# Reading a minibinder interface, mutation by mutation

Our target was a bacterial DUF433 domain-containing protein.

Target sequence: MEVVSKNYISIDPEICSGKPHIVGRRITVPQIAIWHEFMGKSADEIATEYDLSLSEVYAGLVYYFDHRQEMDDLIAESESLVSALIQNTPSKIKLSNSAA

Starting binder sequence: SALKLGIKFMKIAVKKGAEKGHQAFDKEIERLKKEDPEAAETLEKMRDILVALQIIVMKKAKSKKERKRLLKEDAKKLIKAFEAE

Modelled complex:
């Protein structure tokens, strides 16, 4: 038996802060999960709005479900950061910025 | 600077909706990924913050109309936070 699949998802520490993302794009698996699973957007809507193929969208969702806990942890980290930002702590905003 | 561009795109999200703001981020990130990958990474992180805001709004709001209103209100708070940096 030969296992065949196309590689749609990559991980690179220098791209998207090491988050799983669509190959050749800077759209992450957590982002696709937020749009589809949390906001209720269809795969067609995501593909149209963000200029992705349906294959790319579904591959992101497959990766999300195969790595559910790790992806949910990344989403929770982002949610916690945003909650702190909107509640009044501007001096705690630390973007990973190497503009120097 | 990347921060100034990110603030501009968040203002688009407030004015024209989160999808238009995200599209503006994506276009510039794609343009910058070869020329200035560090700037592209900064914009990616700010875009990720905008996307995560949608989760917070979805959890707070009781209706679709309230979700749109809350997204605008909370996005303005993010803009103020970034402008204070």
């Amino acid at each position: 038996m030969e296992v065949v699949s196309k590689n749609y998802i990559s991980i690179d520490p220098e791209i998207c802060s090491g988050k799983p993302h669509i190959v050749g794009r800077r759209i992450t698996v957590p982002q696709i999960a937020i749009w589809h699973e949390f906001m209720g957007k269809s795969a067609d809507e995501i593909a149209t709005e963000y200029d992705l193929s349906l294959s790319e969208v579904y591959a992101g969702l497959v990766y999300y479900f195969d790595h559910r806990q790790e992806m949910d942890d990344l989403i929770a980290e982002s949610e916690s950061l945003v909650s702190a930002l909107i509640q009044n702590t501007p001096s705690k905003i630390k973007l990973s910025n190497s503009a120097a | 600077s990347a921060l100034k561009l990110g603030i501009k795109f968040m203002k688009i999200a407030v004015k024209k909706g989160a999808e238009k703001g995200h599209q503006a981020f994506d276009k510039e990130i794609e343009r910058l990924k070869k020329e200035d990958p560090e700037a592209a990474e900064t914009l990616e992180k700010m875009r990720d913050i905008l996307v995560a805001l949608q989760i917070i709004v979805m959890k707070k709001a009781k209706s679709k109309k309230e979700r749109k209103r809350l997204l605008k209100e909370d996005a303005k708070k993010l803009i103020k936070a970034f402008e204070a940096e």

Every structure and outcome here is a prediction, with no experimental measurement behind it.

## 1. His22 to Leu

We began in the binder's second helix with His22 to Leu, which scored level with the starting design, our first reference. Histidine had rested against the target's Tyr50, while leucine only grazed it. Close packing there was apparently dispensable, or was offset by new polar contacts elsewhere. The reference stayed the same.

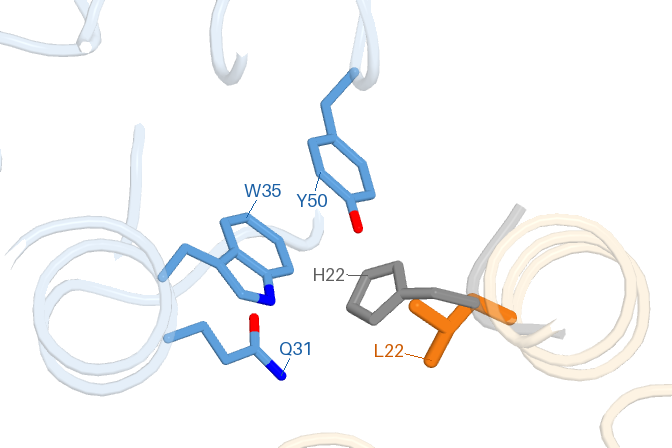
His22 to Leu near the target's Gln31, Trp35 and Tyr50, with the old side chain gray, the new one orange and target residues blue. Only one of the repeated predictions is pictured each time, with dashes for its possible hydrogen bonds; some don't hold up in repeat predictions, and the text doesn't count them.

## 2. Val51 to Glu and Ala52 to Leu

In helix 3, Val51 to Glu with Ala52 to Leu decreased predicted affinity. Valine had sat against the target's Gln31 and Ile34, and alanine against its Ser78. The variant could not be placed reliably. A buried charge or an overcrowded pocket might explain that, but we could not separate the two, and neither mutation was kept.

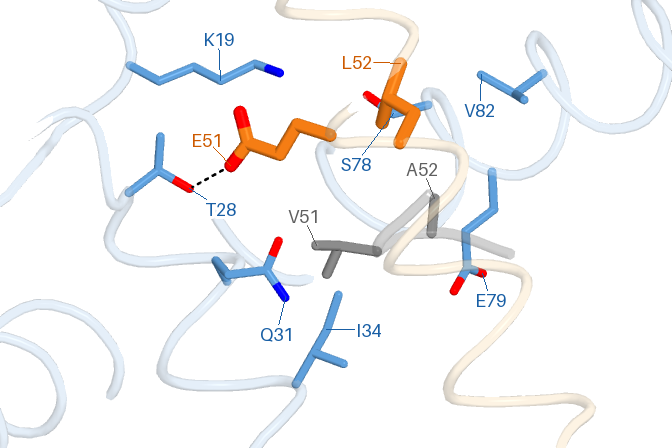
Val51 to Glu and Ala52 to Leu, with target residues including Gln31, Ile34 and Ser78.

## 3. Lys33 to Glu and Val51 to Ile

Pairing Lys33 to Glu in helix 2 with Val51 to Ile left predicted affinity about the same, and the reference stood. Position 33 only brushed the target's Arg26 with either charge. Isoleucine preserved valine's contacts with the target's Gln31 and Ile34, suggesting room for a slightly larger hydrophobic group.

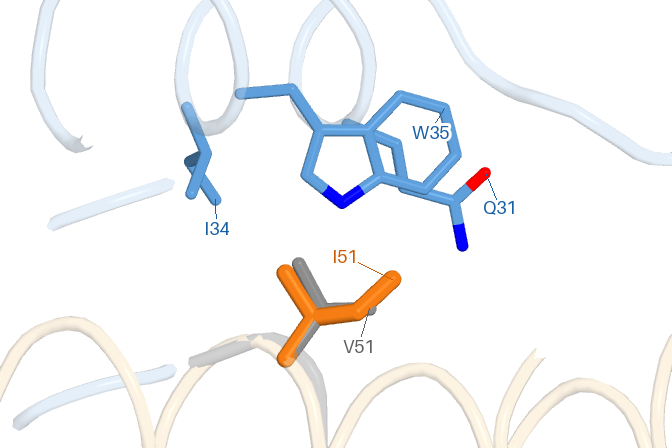
Val51 to Ile beside the target's Gln31, Ile34 and Trp35.

## 4. Glu85 to Gln

At the binder's C-terminus, Glu85 to Gln was predicted to stabilize the complex. Both residues lay against the target's Ile93, but glutamine also made a hydrogen bond to its backbone. An amide can donate a hydrogen bond where a carboxylate cannot, which may explain the gain, although contacts shifted elsewhere too. This variant became the reference.

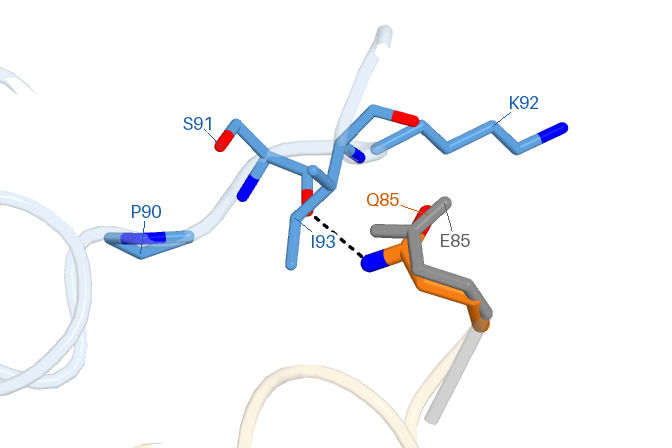
Glu85 to Gln alongside the target's Pro90, Ser91, Lys92 and Ile93.

## 5. Ile55 to Lys

Back in helix 3, Ile55 to Lys scored far above the reference. Isoleucine had touched the target's Ile34, Phe38 and Glu79. Lysine kept those partners, reached the target's Ile75 and formed a salt bridge with Glu79. The binder's Asp26 also paired with the target's Arg25.

Think of lysine as a slender hydrocarbon chain with a compact charged tip. That particular shape probably suited a hydrophobic patch with an acid at its edge. Lys55 was carried forward alongside Gln85.

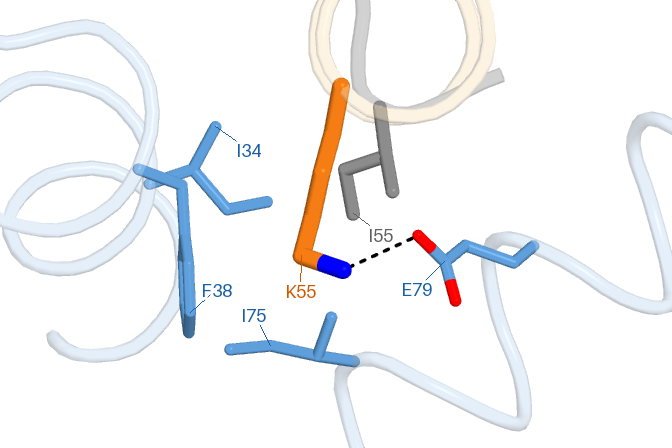
Ile55 to Lys among the target's Ile34, Phe38, Ile75 and Glu79.

## 6. Arg47 to Pro and Phe82 to Met

Predicted affinity fell with Arg47 to Pro in helix 3 and Phe82 to Met in helix 4, so both were dropped. Arginine's hydrogen bond to the backbone of the target's Arg26 disappeared, and proline scarcely reached the target's Gln31. Methionine lost phenylalanine's hold on the target's Leu85 and Leu95, and the binder shifted. Proline tends to disrupt helices, but either mutation could have been responsible.

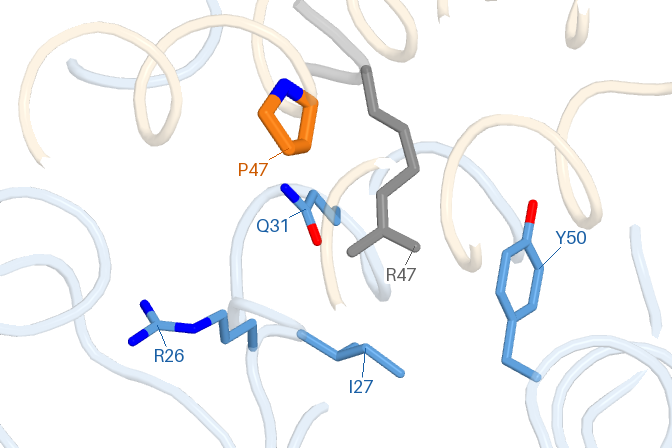
Arg47 to Pro near the target's Arg26, Ile27, Gln31 and Tyr50.

## 7. Leu53 to Phe and Lys55 to Ile

Together, Leu53 to Phe and Lys55 to Ile in helix 3 were predicted to destabilize the complex greatly. Phenylalanine kept leucine's contact with the target's Val82 and added Ile86. Isoleucine, however, gave up the target's Ile75 and the salt bridge to Glu79. Given variant 5, losing lysine was the likelier cause, though Phe53 was never tested alone.

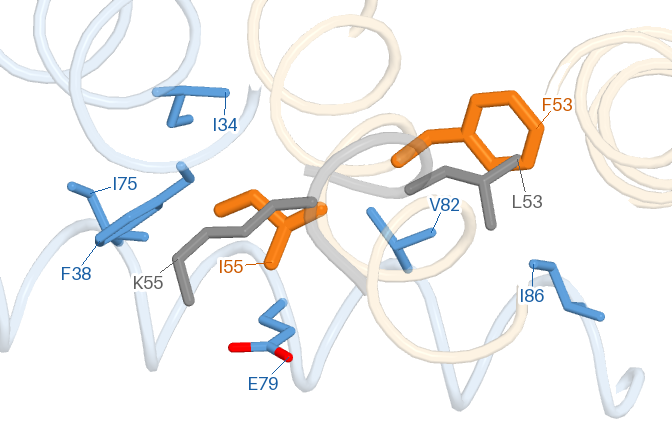
Leu53 to Phe and Lys55 to Ile, with target residues including Ile75, Glu79, Val82 and Ile86.

## 8. Leu78 to Trp

Leu78 to Trp, in helix 4, scored far below the reference. Leucine had nestled against the target's Leu85, and with tryptophan no dependable arrangement of the complex emerged. Both side chains are hydrophobic, so the trouble plausibly lay in fitting a broad, rigid ring into leucine's space.

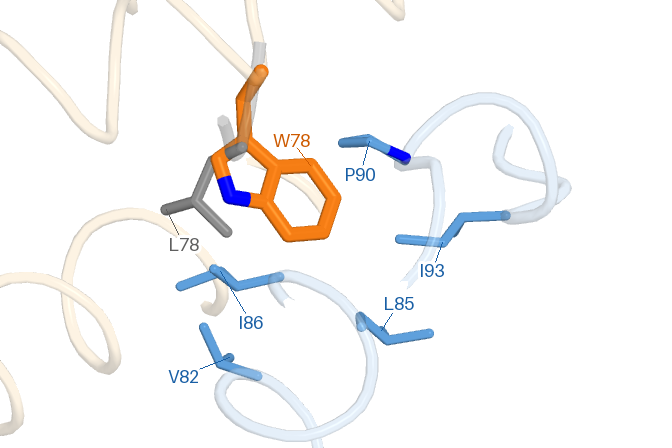
Leu78 to Trp, with target residues including Val82, Leu85 and Ile86.

## 9. Phe82 to Asp

One turn along that helix, Phe82 to Asp sharply decreased predicted affinity. The ring had spanned the target's Leu85 and Leu95, whereas aspartate reached only Leu95. A short, charged group probably covered these leucines poorly and paid a price for shedding water beside them. Phenylalanine stayed in the reference.

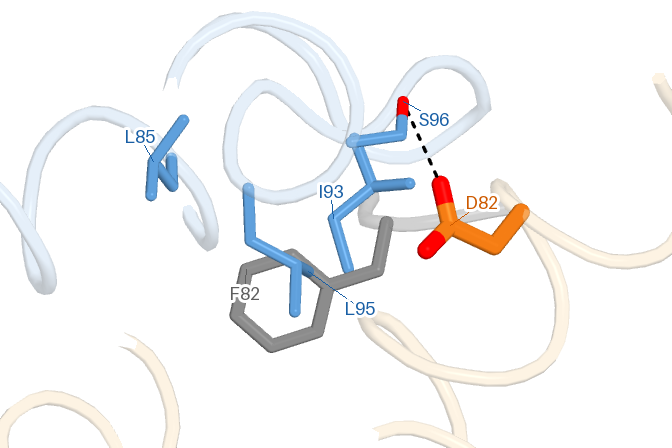
Phe82 to Asp beside the target's Leu85, Ile93, Leu95 and Ser96.

## 10. Lys55 to Arg

What about Lys55 to Arg? It scored far below the reference. Yet arginine met the same target residues, Ile34, Phe38, Ile75 and Glu79, and kept the salt bridge, so the local contacts did not explain the result. Its wider, flat tip may have fitted less well, and farther away the binder's Asp26 lost the target's Arg25 and Tyr50. Notice that conserving the charge was not enough.

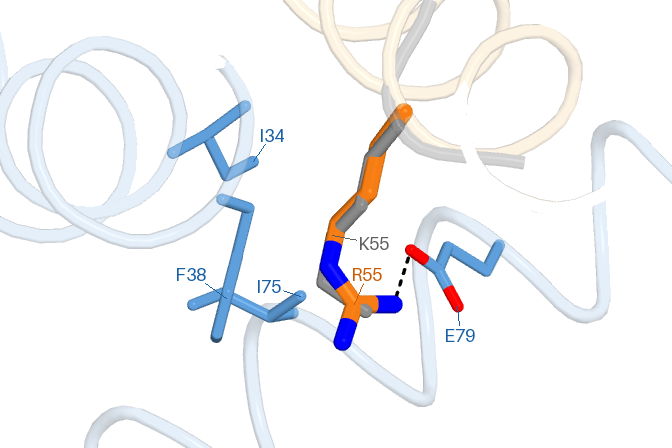
Lys55 to Arg among the target's Ile34, Phe38, Ile75 and Glu79.

## 11. His22 to Val and Phe82 to Tyr

With His22 to Val and Phe82 to Tyr, predicted affinity increased. Valine took over histidine's contact with the target's Tyr50, and tyrosine kept an aromatic ring on the target's Leu85 while letting go of Leu95.

Elsewhere, the binder's Gln23, Arg47 and Gln54 gained hydrogen bonds to the target's Glu49 backbone, Gln31 and Trp35, respectively. The benefit may have come from this wider settling, and neither mutation could be credited alone. Both joined the reference.

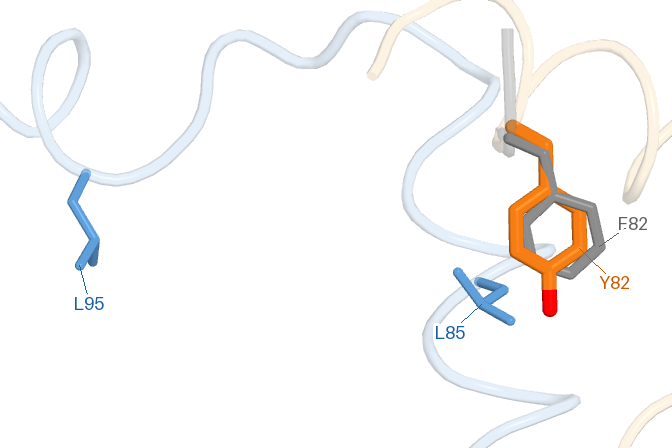
Phe82 to Tyr with the target's Leu85 and Leu95.

## 12. Glu41 to Lys and Asp74 to Asn

Glu41 to Lys in helix 3, with Asp74 to Asn in helix 4, was predicted to destabilize the complex severely. Glu41 had lain against the target's Ile15 and Cys16, hydrogen-bonded to the backbone of Cys16 and Ser17, and formed a salt bridge with Arg26. Asp74 had touched the target's Ile86. The variant had no trustworthy placement. Reversing a charge beside Arg26 looked the more disruptive change, although that remained an inference.

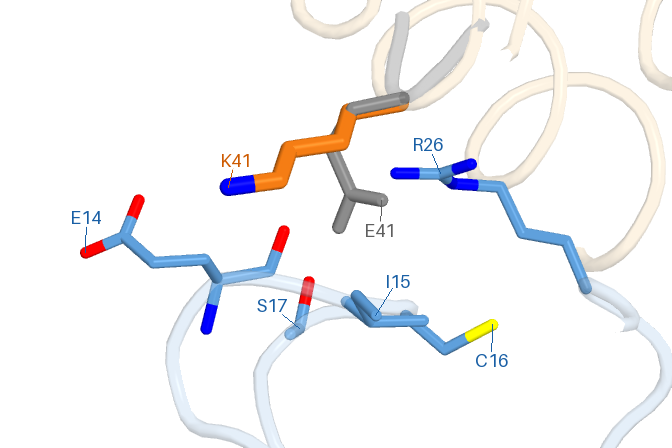
Glu41 to Lys, overlaid on the earlier design's pose, near target residues including Ile15, Cys16, Ser17 and Arg26.

## 13. Glu44 to Arg

A steep decrease in predicted affinity followed Glu44 to Arg in helix 3. Glutamate had fitted against the target's Cys16 and Arg26 and hydrogen-bonded to its Gln31. With arginine, the binder's position became uncertain. A longer, positive side chain was presumably unwelcome so close to the target's own arginine.

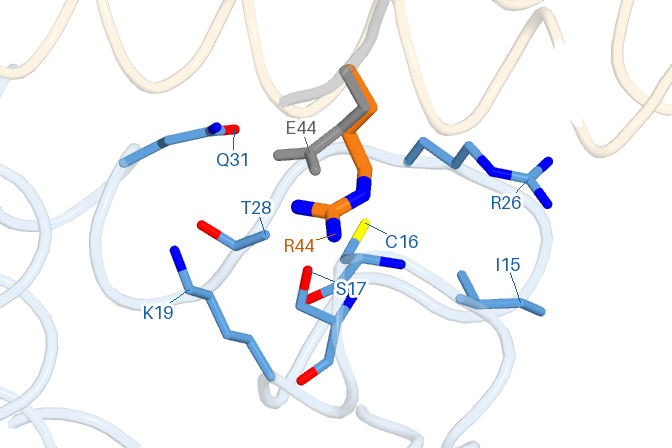
Glu44 to Arg, overlaid on the earlier design's pose, near target residues including Cys16, Arg26 and Gln31.

## 14. Asp48 to Ile

Asp48 to Ile, midway along helix 3, scored far below the reference. Aspartate had made a salt bridge with the target's Lys19 and hydrogen bonds with its Gln31 and Ser78. The variant adopted a different pose, with isoleucine against the target's Phe38, Asp72 and Ala76. A hydrocarbon side chain cannot replace those polar links, which had probably helped set the binder's orientation.

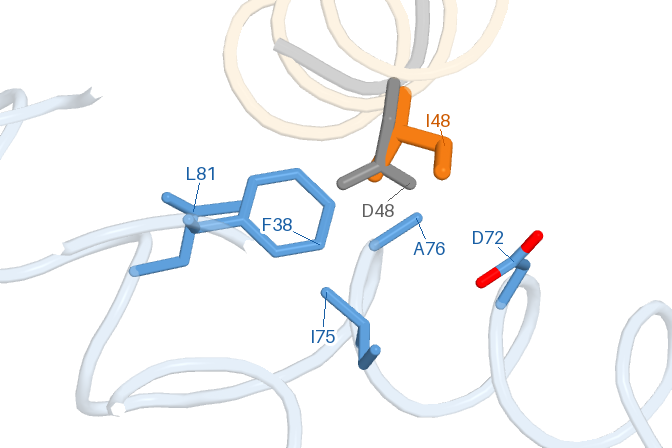
Asp48 to Ile, with the old binder laid onto the new pose, near target residues including Phe38, Asp72 and Ala76.

## 15. Glu30 to Tyr and Ile49 to Gln

Combining Glu30 to Tyr in helix 2 with Ile49 to Gln in helix 3 lowered predicted affinity. Tyrosine lost glutamate's salt bridge to the target's Arg25 and found no lasting partner. Isoleucine had covered the target's Leu81, Val82 and Leu85, of which glutamine retained only Val82. Either loss could have mattered, and neither mutation went forward.

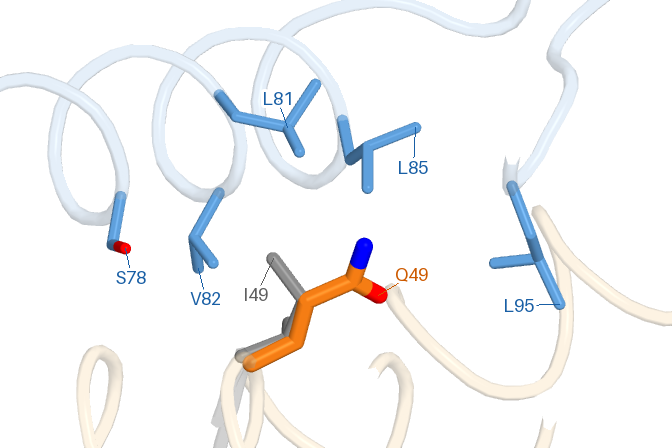
Ile49 to Gln, with target residues including Leu81, Val82 and Leu85.

## 16. Leu78 to Trp and Lys80 to Thr

The helix 4 pair Leu78 to Trp and Lys80 to Thr was predicted to destabilize the complex strongly. Leucine had engaged the target's Leu85 and Ile86, while tryptophan, for all its size, merely skimmed Leu85. The binder's Ile49 lost that same target residue. Position 80 had no consistent partner before or after, so this result, read with variant 8, pointed toward a poorly fitting tryptophan.

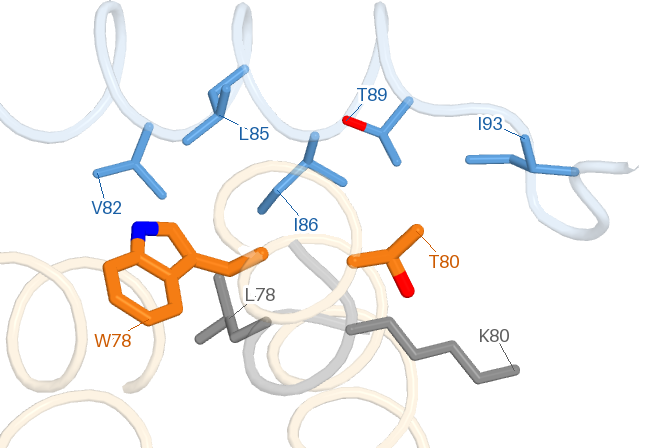
Leu78 to Trp and Lys80 to Thr, with target residues including Leu85 and Ile86.

## 17. Pro37 to Glu and Leu53 to Met

Pro37 to Glu with Leu53 to Met, both in helix 3, scored below the reference. Position 37 remained at the fringe of the target's Arg26, and methionine made fuller contact with the target's Val82 than leucine had. Those contacts did not explain the decline. It may have reflected losses elsewhere, including hydrogen bonds from the binder's Asp48 and Gln54 to the target's Gln31 and Trp35, respectively.

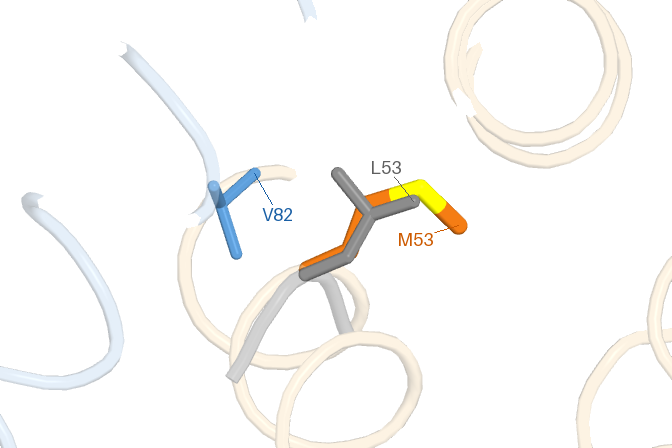
Leu53 to Met beside the target's Val82.

## What this target wants from a binder

The best design was variant 11, which carried His22 to Val, Ile55 to Lys, Phe82 to Tyr and Glu85 to Gln. It scored far above the start, and its interface was modelled with confidence.

Its sequence: SALKLGIKFMKIAVKKGAEKGVQAFDKEIERLKKEDPEAAETLEKMRDILVALQKIVMKKAKSKKERKRLLKEDAKKLIKAYEAQ

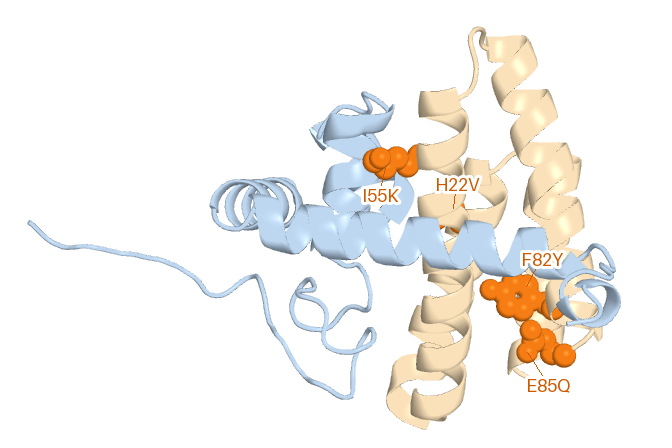
The whole final complex, with the target pale blue, the binder pale orange and side chains that differ from the start as orange spheres.

So what should we take away? The predictions favored an interface built around the binder's helix 3, with acids at positions 41, 44 and 48 facing the target's Lys19, Arg26 and neighboring polar groups. Single mutations supported this at 44 and 48. At position 55 they strongly preferred lysine over isoleucine or arginine, lying across the target's Ile34, Phe38 and Ile75 to reach Glu79.

Around those anchors, they favored moderately sized hydrophobic residues at binder positions 49, 51 and 78 and an aromatic ring at 82, with all but position 51 meeting the target's Leu85. In helix 2, Asp26 and Glu30 paired with the target's Arg25, while position 22 tolerated several side chains. Glutamine was preferred to glutamate at the binder's terminus, although its contact did not persist in the final model.

The predictions argued against arginine at binder position 44, isoleucine at 48, tryptophan at 78 and aspartate at 82. Lysine at 41, proline at 47, glutamine at 49, glutamate at 51 and leucine at 52 also looked unfavorable, with less certainty, because each was seen only alongside another mutation.